How does a protein take hold of a surface that mixes charged side chains with exposed backbone? Charges and backbone groups are already well served by water, so a binder has to offer them partners that are at least as good. That is the problem posed by our target, a thioesterase superfamily protein from Paracoccus, and our binder is a nanobody.

Here is the target: MTDPTSRDTLEQNWQPIARPGFNELIGPIEFRDDPDGIRFRFLAEAKHRNSRGVVHGGMLMSFADTALGTTIRKGRASRVQATVQLELHFVRPAPMDGFIEMHCRIIRETRNLAFADGDILADGEIVAMARGVWKVLVSKSD

And here is the starting binder: QVQLQESGGGLVQPGGSLRLSCAASGTIFSTNSMGWYRQAPGKERELVASIFSDDSTDYAESVEGRFTISRDNVKNTLYLQMNSLKPEDTAMYYCRDKNTGSWGQGTQVTVSS

In silico complex, binder last:
Amino acid sequence: MTDPTSRDTLEQNWQPIARPGFNELIGPIEFRDDPDGIRFRFLAEAKHRNSRGVVHGGMLMSFADTALGTTIRKGRASRVQATVQLELHFVRPAPMDGFIEMHCRIIRETRNLAFADGDILADGEIVAMARGVWKVLVSKSD
Amino acid sequence: QVQLQESGGGLVQPGGSLRLSCAASGTIFSTNSMGWYRQAPGKERELVASIFSDDSTDYAESVEGRFTISRDNVKNTLYLQMNSLKPEDTAMYYCRDKNTGSWGQGTQVTVSS
């Protein structure tokens, strides 16, 4: 009857990203490992609101940096990485009081660089498009 | 649509070797980053090895020096050569296309005396 990969089961498998500091302040940002990729979300709450009553563009930028960065980090042995470039195109207002989600894609990876993008969605509608570049710091033994 | 099918698992004694294969169907296999992951019962899935778009590689510390990831772009096949196997390597092994996020169904590796 109930498939372990059904929507109801997947909704209960969300896990928080356990990073102290800024991500704790703006979070929780959650992830879920789906068969076709890692998904991310946060619940838009009062702390995320801009003066016009929608989600602040800076929060969407912070969400994208966390989601894309986490996607890259999960595909590598323990490594330090840094954002080199991140750009967003804000295409629709992101509404309050609902989940904002992101689907992330790695465009290209080398040992020292990663290129990734993804769409930020609210209720299935794209509210922003994100793209960026990360530097991966390699160990001395490399 | 990327489809991934692992094979080559089995039962092996400590110190033995196995070679896993992952047959991929897709149009950009040669440029994608690929990885092998493993999951032991009751544990989280963990990265074992990656091969990146430029064919450079990376390994988890626990397997470095014993495992080798490689690929054959003519056959669209990813490999994991596993040497000097230990009981701790017992797990379900999955290949992944890291660009698309797609997973294979897995192949069991059991290392026991």

We number each chain sequentially, without an antibody numbering scheme. Every structure, and every rise, fall or standstill in affinity, is an estimate from computation, not a measurement.

The site centres on a target strand running from Cys104 to Thr110. Arg111 follows it, and nearby lie Gly75, at the end of a helix, and the loop residues Arg76 and Ala77. Each trial makes one mutation in the baseline, our best design so far.

## Trial 1: S33Y

For S33Y, the predicted outcome is a large loss of affinity. The binder's Ser33, in CDR1, hydrogen bonds to the target's Glu109 and rests against it. With tyrosine, no reliable binding arrangement emerges. The hydroxyl survives, but on a big ring that probably carries it too far.

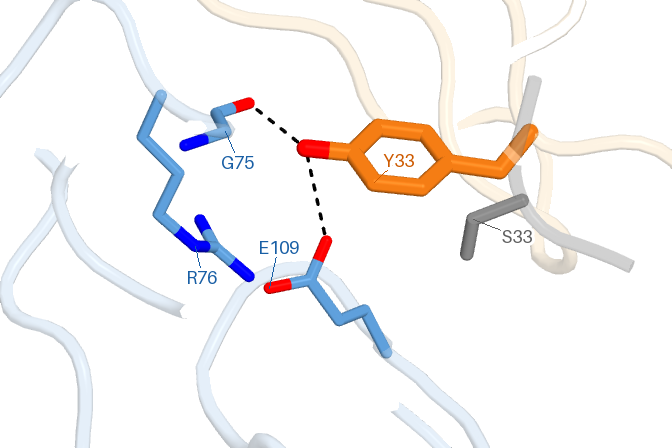
S33Y near the target's Gly75, Arg76 and Glu109, with the old side chain gray, the new one orange and the target blue. Only one of the repeated predictions is pictured each time, with dashes for its possible hydrogen bonds; only those that persist from model to model count as bonds in the text.

## Trial 2: N99M

The binder is altered by N99M, and its predicted grip stays about the same. Asn99, in CDR3, hydrogen bonds to the backbone of the target's Ile107. Methionine instead lies against the target's Ile106 and Arg108, while the binder's Trp103 loses contact with the target's Pro35. The gains and losses seem to cancel.

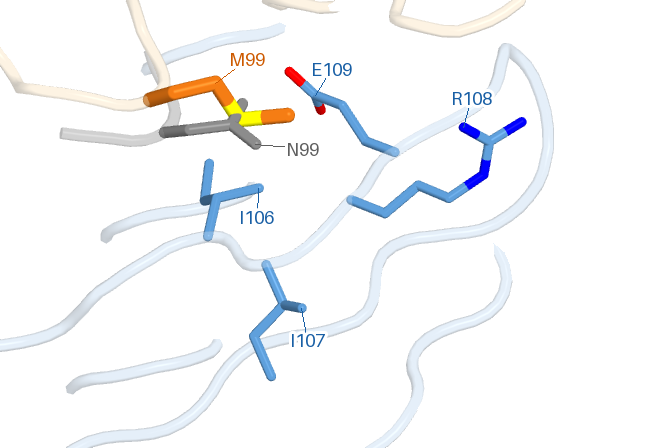
N99M beside the target's Ile106, Ile107, Arg108 and Glu109.

## Trial 3: Y59T

Y59T leaves the predicted hold on the target much as it is in the baseline. Tyr59, in CDR2, only grazes the target's Ala77, and so does threonine. The ring apparently contributes little here.

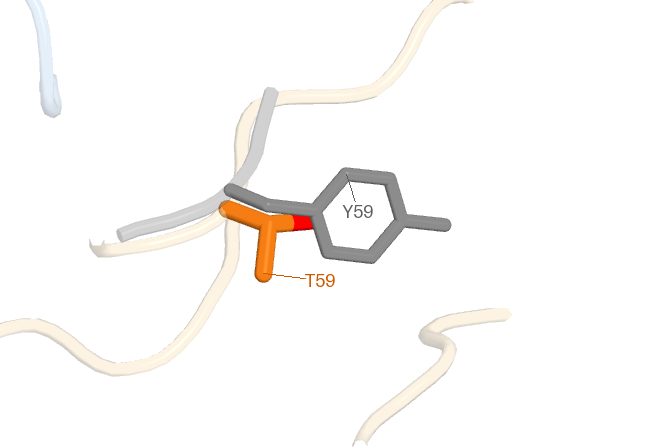
Y59T, with no target residue close enough to draw.

## Trial 4: Y59F

With Y59F, we predict essentially no change in affinity. Phenylalanine keeps the ring, drops the hydroxyl and brushes the target's Ala77 just as lightly. Both substitutions suggest a position at the margin of the interface.

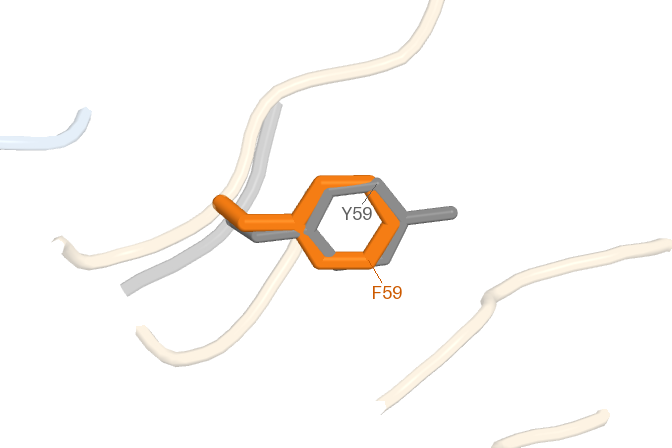
Y59F, with no target residue within drawing range.

## Trial 5: S33R

Now we introduce S33R, and the modelled grip loosens sharply. You might expect arginine to turn serine's hydrogen bond with the target's Glu109 into a salt bridge, but no trustworthy complex is found. An opposite charge probably cannot help if its long side chain does not fit.

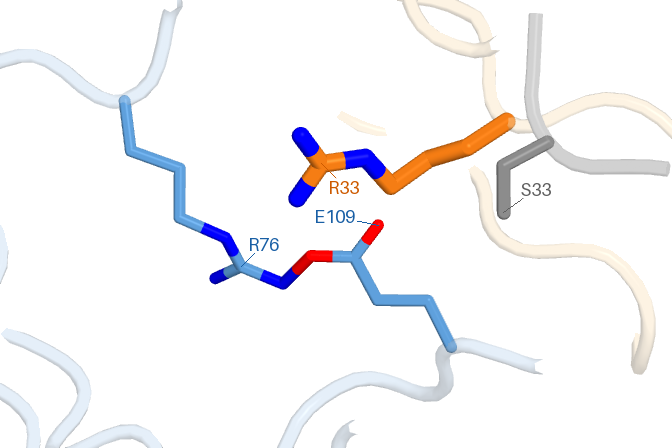
S33R with the target's Arg76 and Glu109.

## Trial 6: F52G

F52G leaves the predicted hold far looser than the baseline's. Phe52, in CDR2, nestles against the target's Arg76, Glu109, Thr110 and Arg111, spanning loop and strand. Glycine removes that whole surface and makes the backbone more flexible, and the binder can no longer be placed with confidence.

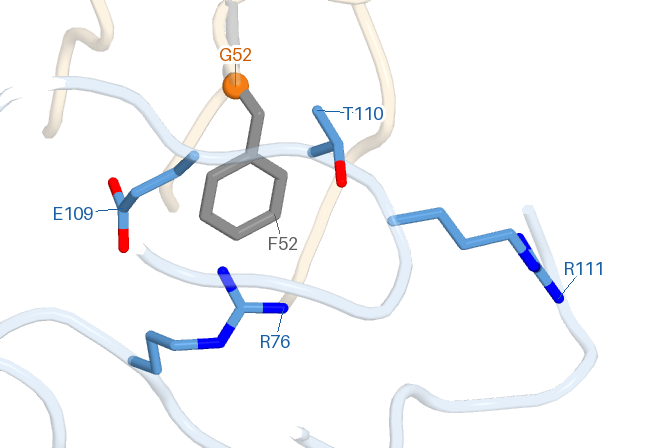
F52G among the target's Arg76, Glu109, Thr110 and Arg111.

## Trial 7: S53T

For S53T, the computed affinity is about unchanged. Ser53, in CDR2, leans on the target's Arg108 and hydrogen bonds to the backbone of Glu109 through both its own backbone and its side chain. Threonine preserves all of this, so there seems to be room for an extra methyl group.

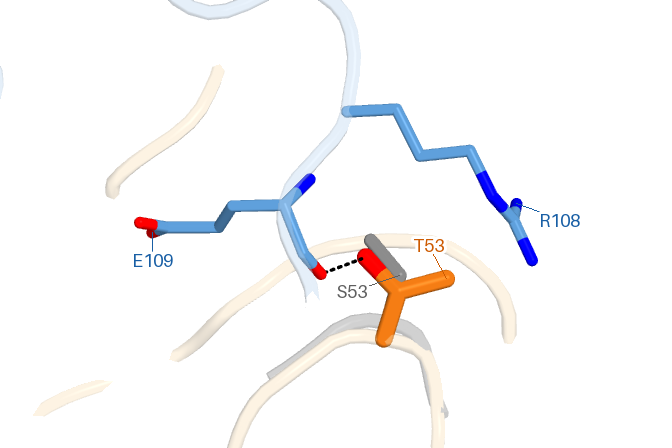
S53T next to the target's Arg108 and Glu109.

## Trial 8: S33A

Changing the binder by S33A greatly weakens its predicted grip. Alanine is serine without the hydroxyl, so crowding is an unlikely explanation, yet we get no dependable model of the complex. That points to the hydrogen bond with the target's Glu109 as important in itself.

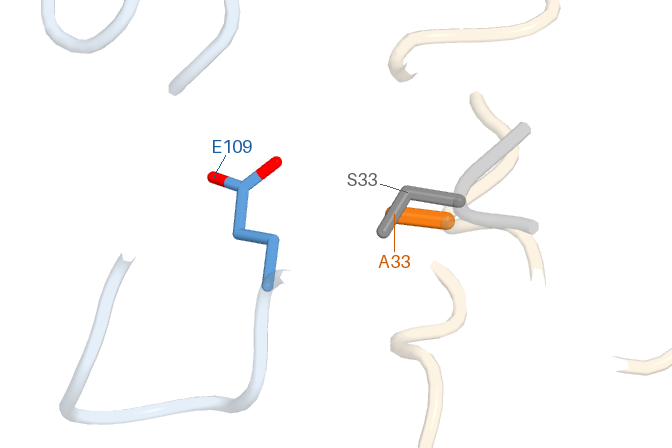
S33A facing the target's Glu109.

## Trial 9: F52Y

F52Y leaves the expected hold roughly where it stands. Tyrosine covers the same target residues as phenylalanine, and the bonds around it shuffle. The binder's Ser33 and Asn99 gain hydrogen bonds to the backbone of the target's Glu109 and Ile106, respectively. At the target's Arg111, the binder's Asp58 gains a salt bridge while its Thr57 loses a backbone hydrogen bond. Extra bonds do not automatically make a better design.

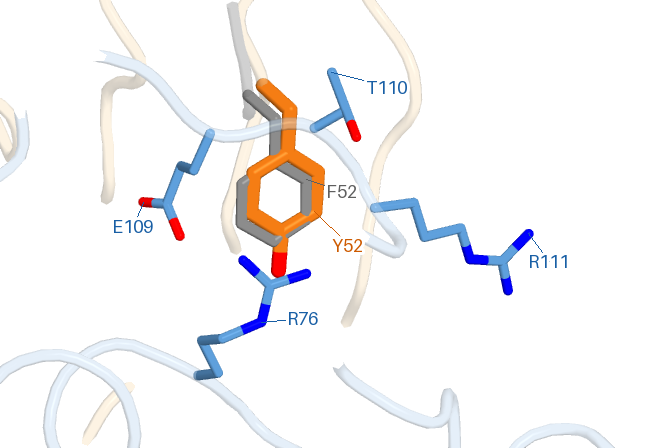
F52Y against the target's Arg76, Glu109, Thr110 and Arg111.

## Trial 10: F52K

The prediction for F52K is a steep fall in affinity. The ring's contacts give way to no convincing bound arrangement. Lysine lacks a flat face and brings a positive charge near the target's Arg76 and Arg111, and either could be to blame.

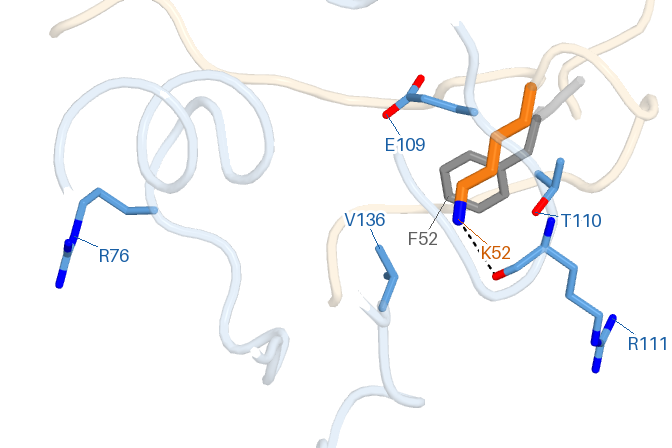
F52K with the target's Arg76, Glu109, Thr110, Arg111 and Val136.

## Trial 11: S33N

We alter the binder by S33N, and its computed grip becomes much weaker. Asparagine could in principle replace serine's hydrogen bond to the target's Glu109, but the complex again cannot be modelled reliably. Taken together, the substitutions suggest that this spot needs both a hydrogen bond donor and very small size.

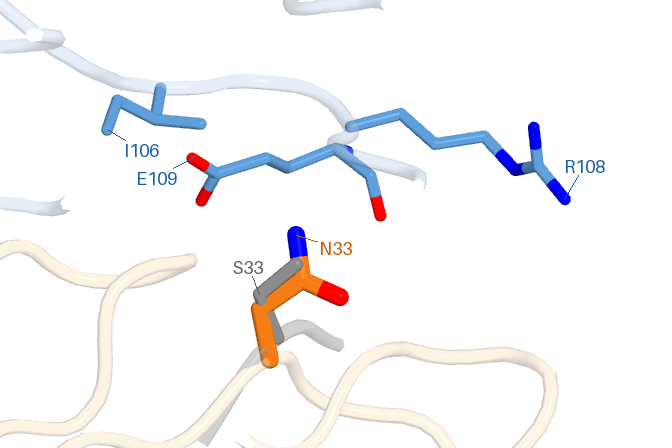
S33N near the target's Ile106, Arg108 and Glu109.

## Trial 12: F52N

F52N leaves the predicted hold looser than in the baseline. The drop is less severe than with glycine or lysine, though here too the binder's placement is uncertain. Only tyrosine has stood in for phenylalanine, so a broad aromatic face is probably what the target's Arg76 and Arg111 region needs.

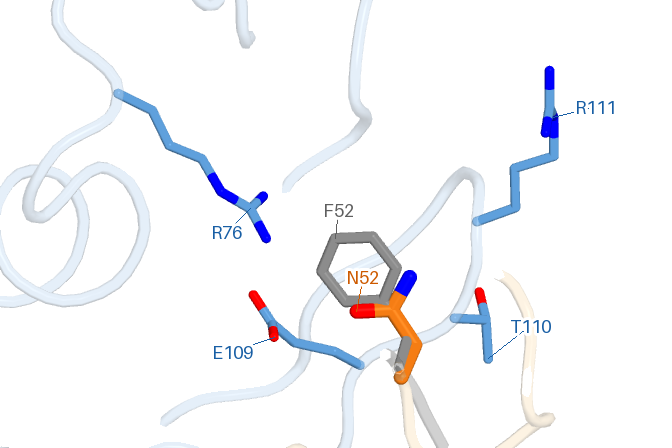
F52N amid the target's Arg76, Glu109, Thr110 and Arg111.

## Trial 13: N99Y

For N99Y, the predicted outcome is a gain of affinity. Asparagine's bond to the backbone of the target's Ile107 goes, but tyrosine lies against Ile107 and Arg105 and hydrogen bonds to Arg105. Nearby, the binder's Arg96 meets the target's Ile38, and its Lys98 gains packing and a backbone-to-backbone hydrogen bond with the target's Ile106.

Why might this help when methionine does not? A ring with a polar tip can plausibly cover greasy surface and engage the arginine at once. We carry N99Y forward into the baseline.

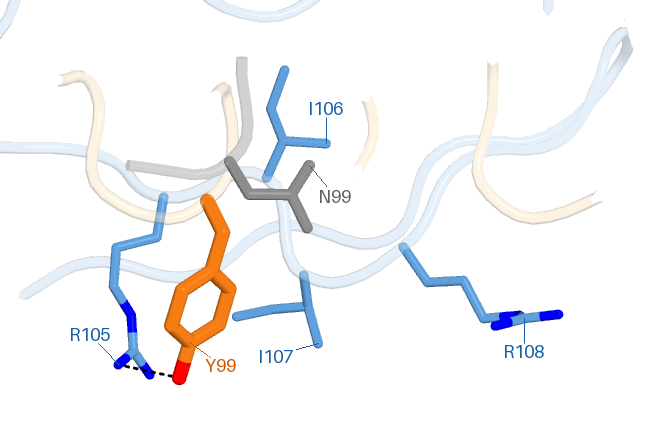
N99Y along the target's Arg105, Ile106, Ile107 and Arg108.

## Trial 14: G101S

When G101S alters the binder, the modelled grip loosens. Gly101, in CDR3, shares a backbone hydrogen bond with the target's Gly37, whereas serine only skims that region. The binder's Trp103 also loses its backbone bond to the target's Pro35, and its Lys98 stops packing against the target's Gly75. Such a close approach may leave no room for a side chain.

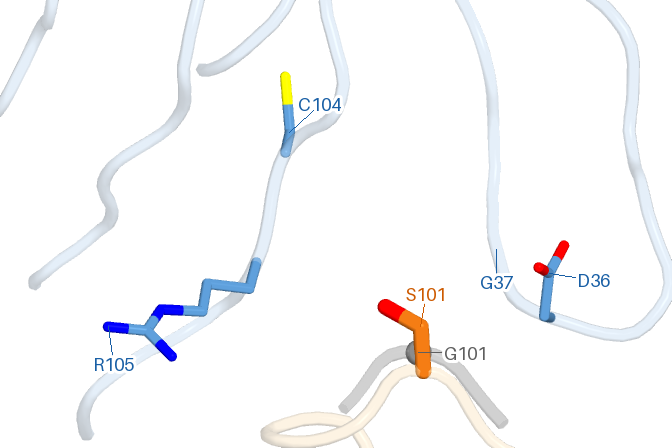
G101S by the target's Asp36, Gly37, Cys104 and Arg105.

## Trial 15: S50D

S50D leaves the predicted hold far weaker than the baseline's. Ser50, in CDR2, hydrogen bonds to the backbone of the target's Gly75, while aspartate makes only glancing contact with Gly75 and Arg76. If serine donates to a carbonyl, as seems likely, a carboxylate cannot take over.

The binder's Tyr37 picks up a bond to Gly75, and its Asp58 trades the target's Ala77 for a salt bridge with Arg111, but such gains evidently do not compensate. The binder's Lys98 loses its backbone bond to the target's Ile106 as well.

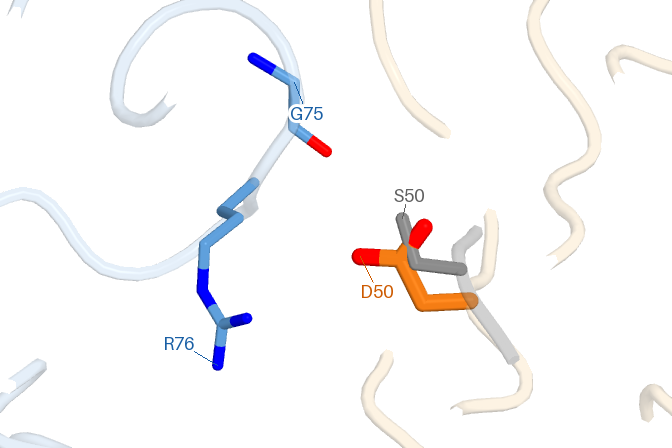
S50D beside the target's Gly75 and Arg76.

## Trial 16: K98Q

With K98Q, we predict little change in affinity. Lys98, in CDR3, forms a salt bridge with the target's Glu109, and both packs against and hydrogen bonds to Gly75 and Ile106. Glutamine scarcely reaches any of them, although the binder's Tyr99 takes over the backbone bond to Ile106. The contacts do not readily explain so mild an effect, but the salt bridge looks dispensable. We keep lysine for the next trial.

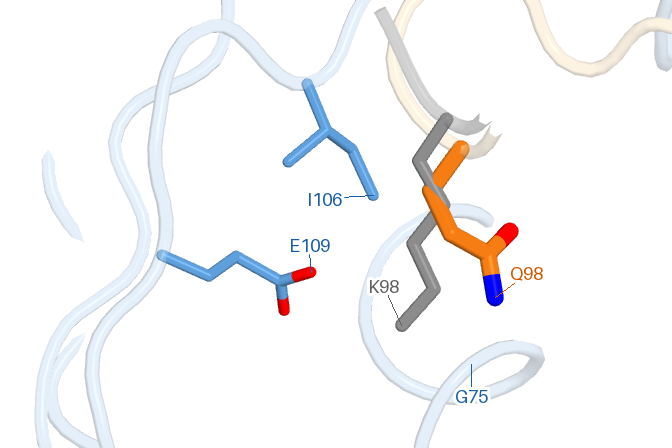
K98Q among the target's Gly75, Ile106 and Glu109.

## Trial 17: S53R

The binder takes the mutation S53R, and its expected grip slackens. Serine's contacts with the target's Arg108 and Glu109 disappear, and the nanobody docks differently, with Arg53 resting on the target's Glu45 and bonding to it through its own backbone. Since threonine is tolerated, the original spot probably suits a small hydroxyl better than a long cation beside Arg108.

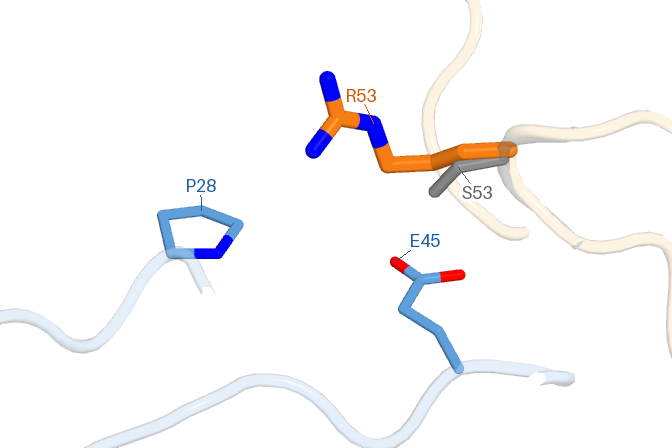
S53R near the target's Pro28 and Glu45, with the old binder laid onto the new pose.

## Trial 18: K98H

K98H leaves the predicted hold tighter than the baseline's. Histidine still packs against the target's Gly75, though without lysine's hydrogen bond there, and it replaces the salt bridge to Glu109 with a hydrogen bond. The backbone bond to the target's Ile106 passes to the binder's Tyr99. Farther off, the binder's Leu47 and Ser56 gain contacts with the target's Ala77 and Arg111, respectively.

A compact ring may bridge Gly75 and Glu109 better than flexible lysine or glutamine. We keep K98H.

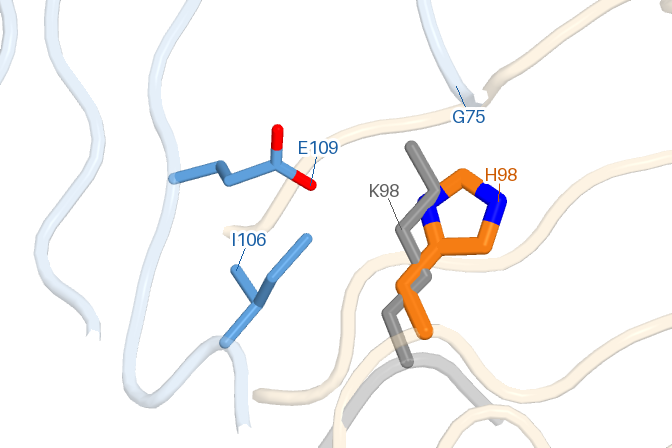
K98H with the target's Gly75, Ile106 and Glu109.

## What this target wants

Our best design is K98H/N99Y, predicted to bind far better than the start, with moderate confidence in the modelled interface.

Here is its sequence: QVQLQESGGGLVQPGGSLRLSCAASGTIFSTNSMGWYRQAPGKERELVASIFSDDSTDYAESVEGRFTISRDNVKNTLYLQMNSLKPEDTAMYYCRDHYTGSWGQGTQVTVSS

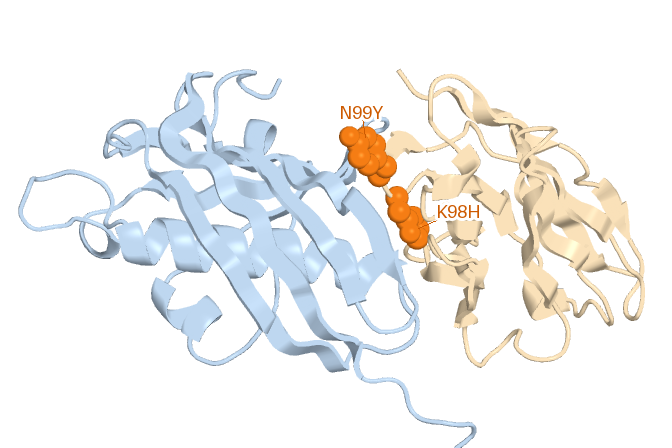
The whole final complex, with the target pale blue, the binder pale orange and the mutated side chains as orange spheres.

The predictions favor a binder that surrounds the target's Glu109 with well-placed hydrogen bonds, from serine at binder position 33, serine or threonine at 53 and histidine at 98. They favor rings for covering the arginine-rich surface: phenylalanine or tyrosine at 52, against the target's Arg76 and Arg111, and tyrosine at 99, against its Arg105 and Ile107. Where the binder meets target backbone, they favor keeping its Ser50 and Gly101, while position 59 appears forgiving.

They disfavor enlarging position 33 or removing its hydroxyl, losing the ring at 52, and putting aspartate at 50, arginine at 53 or serine at 101. On this charged surface, the predictions favor fit and hydrogen bond geometry over simply adding opposite charges.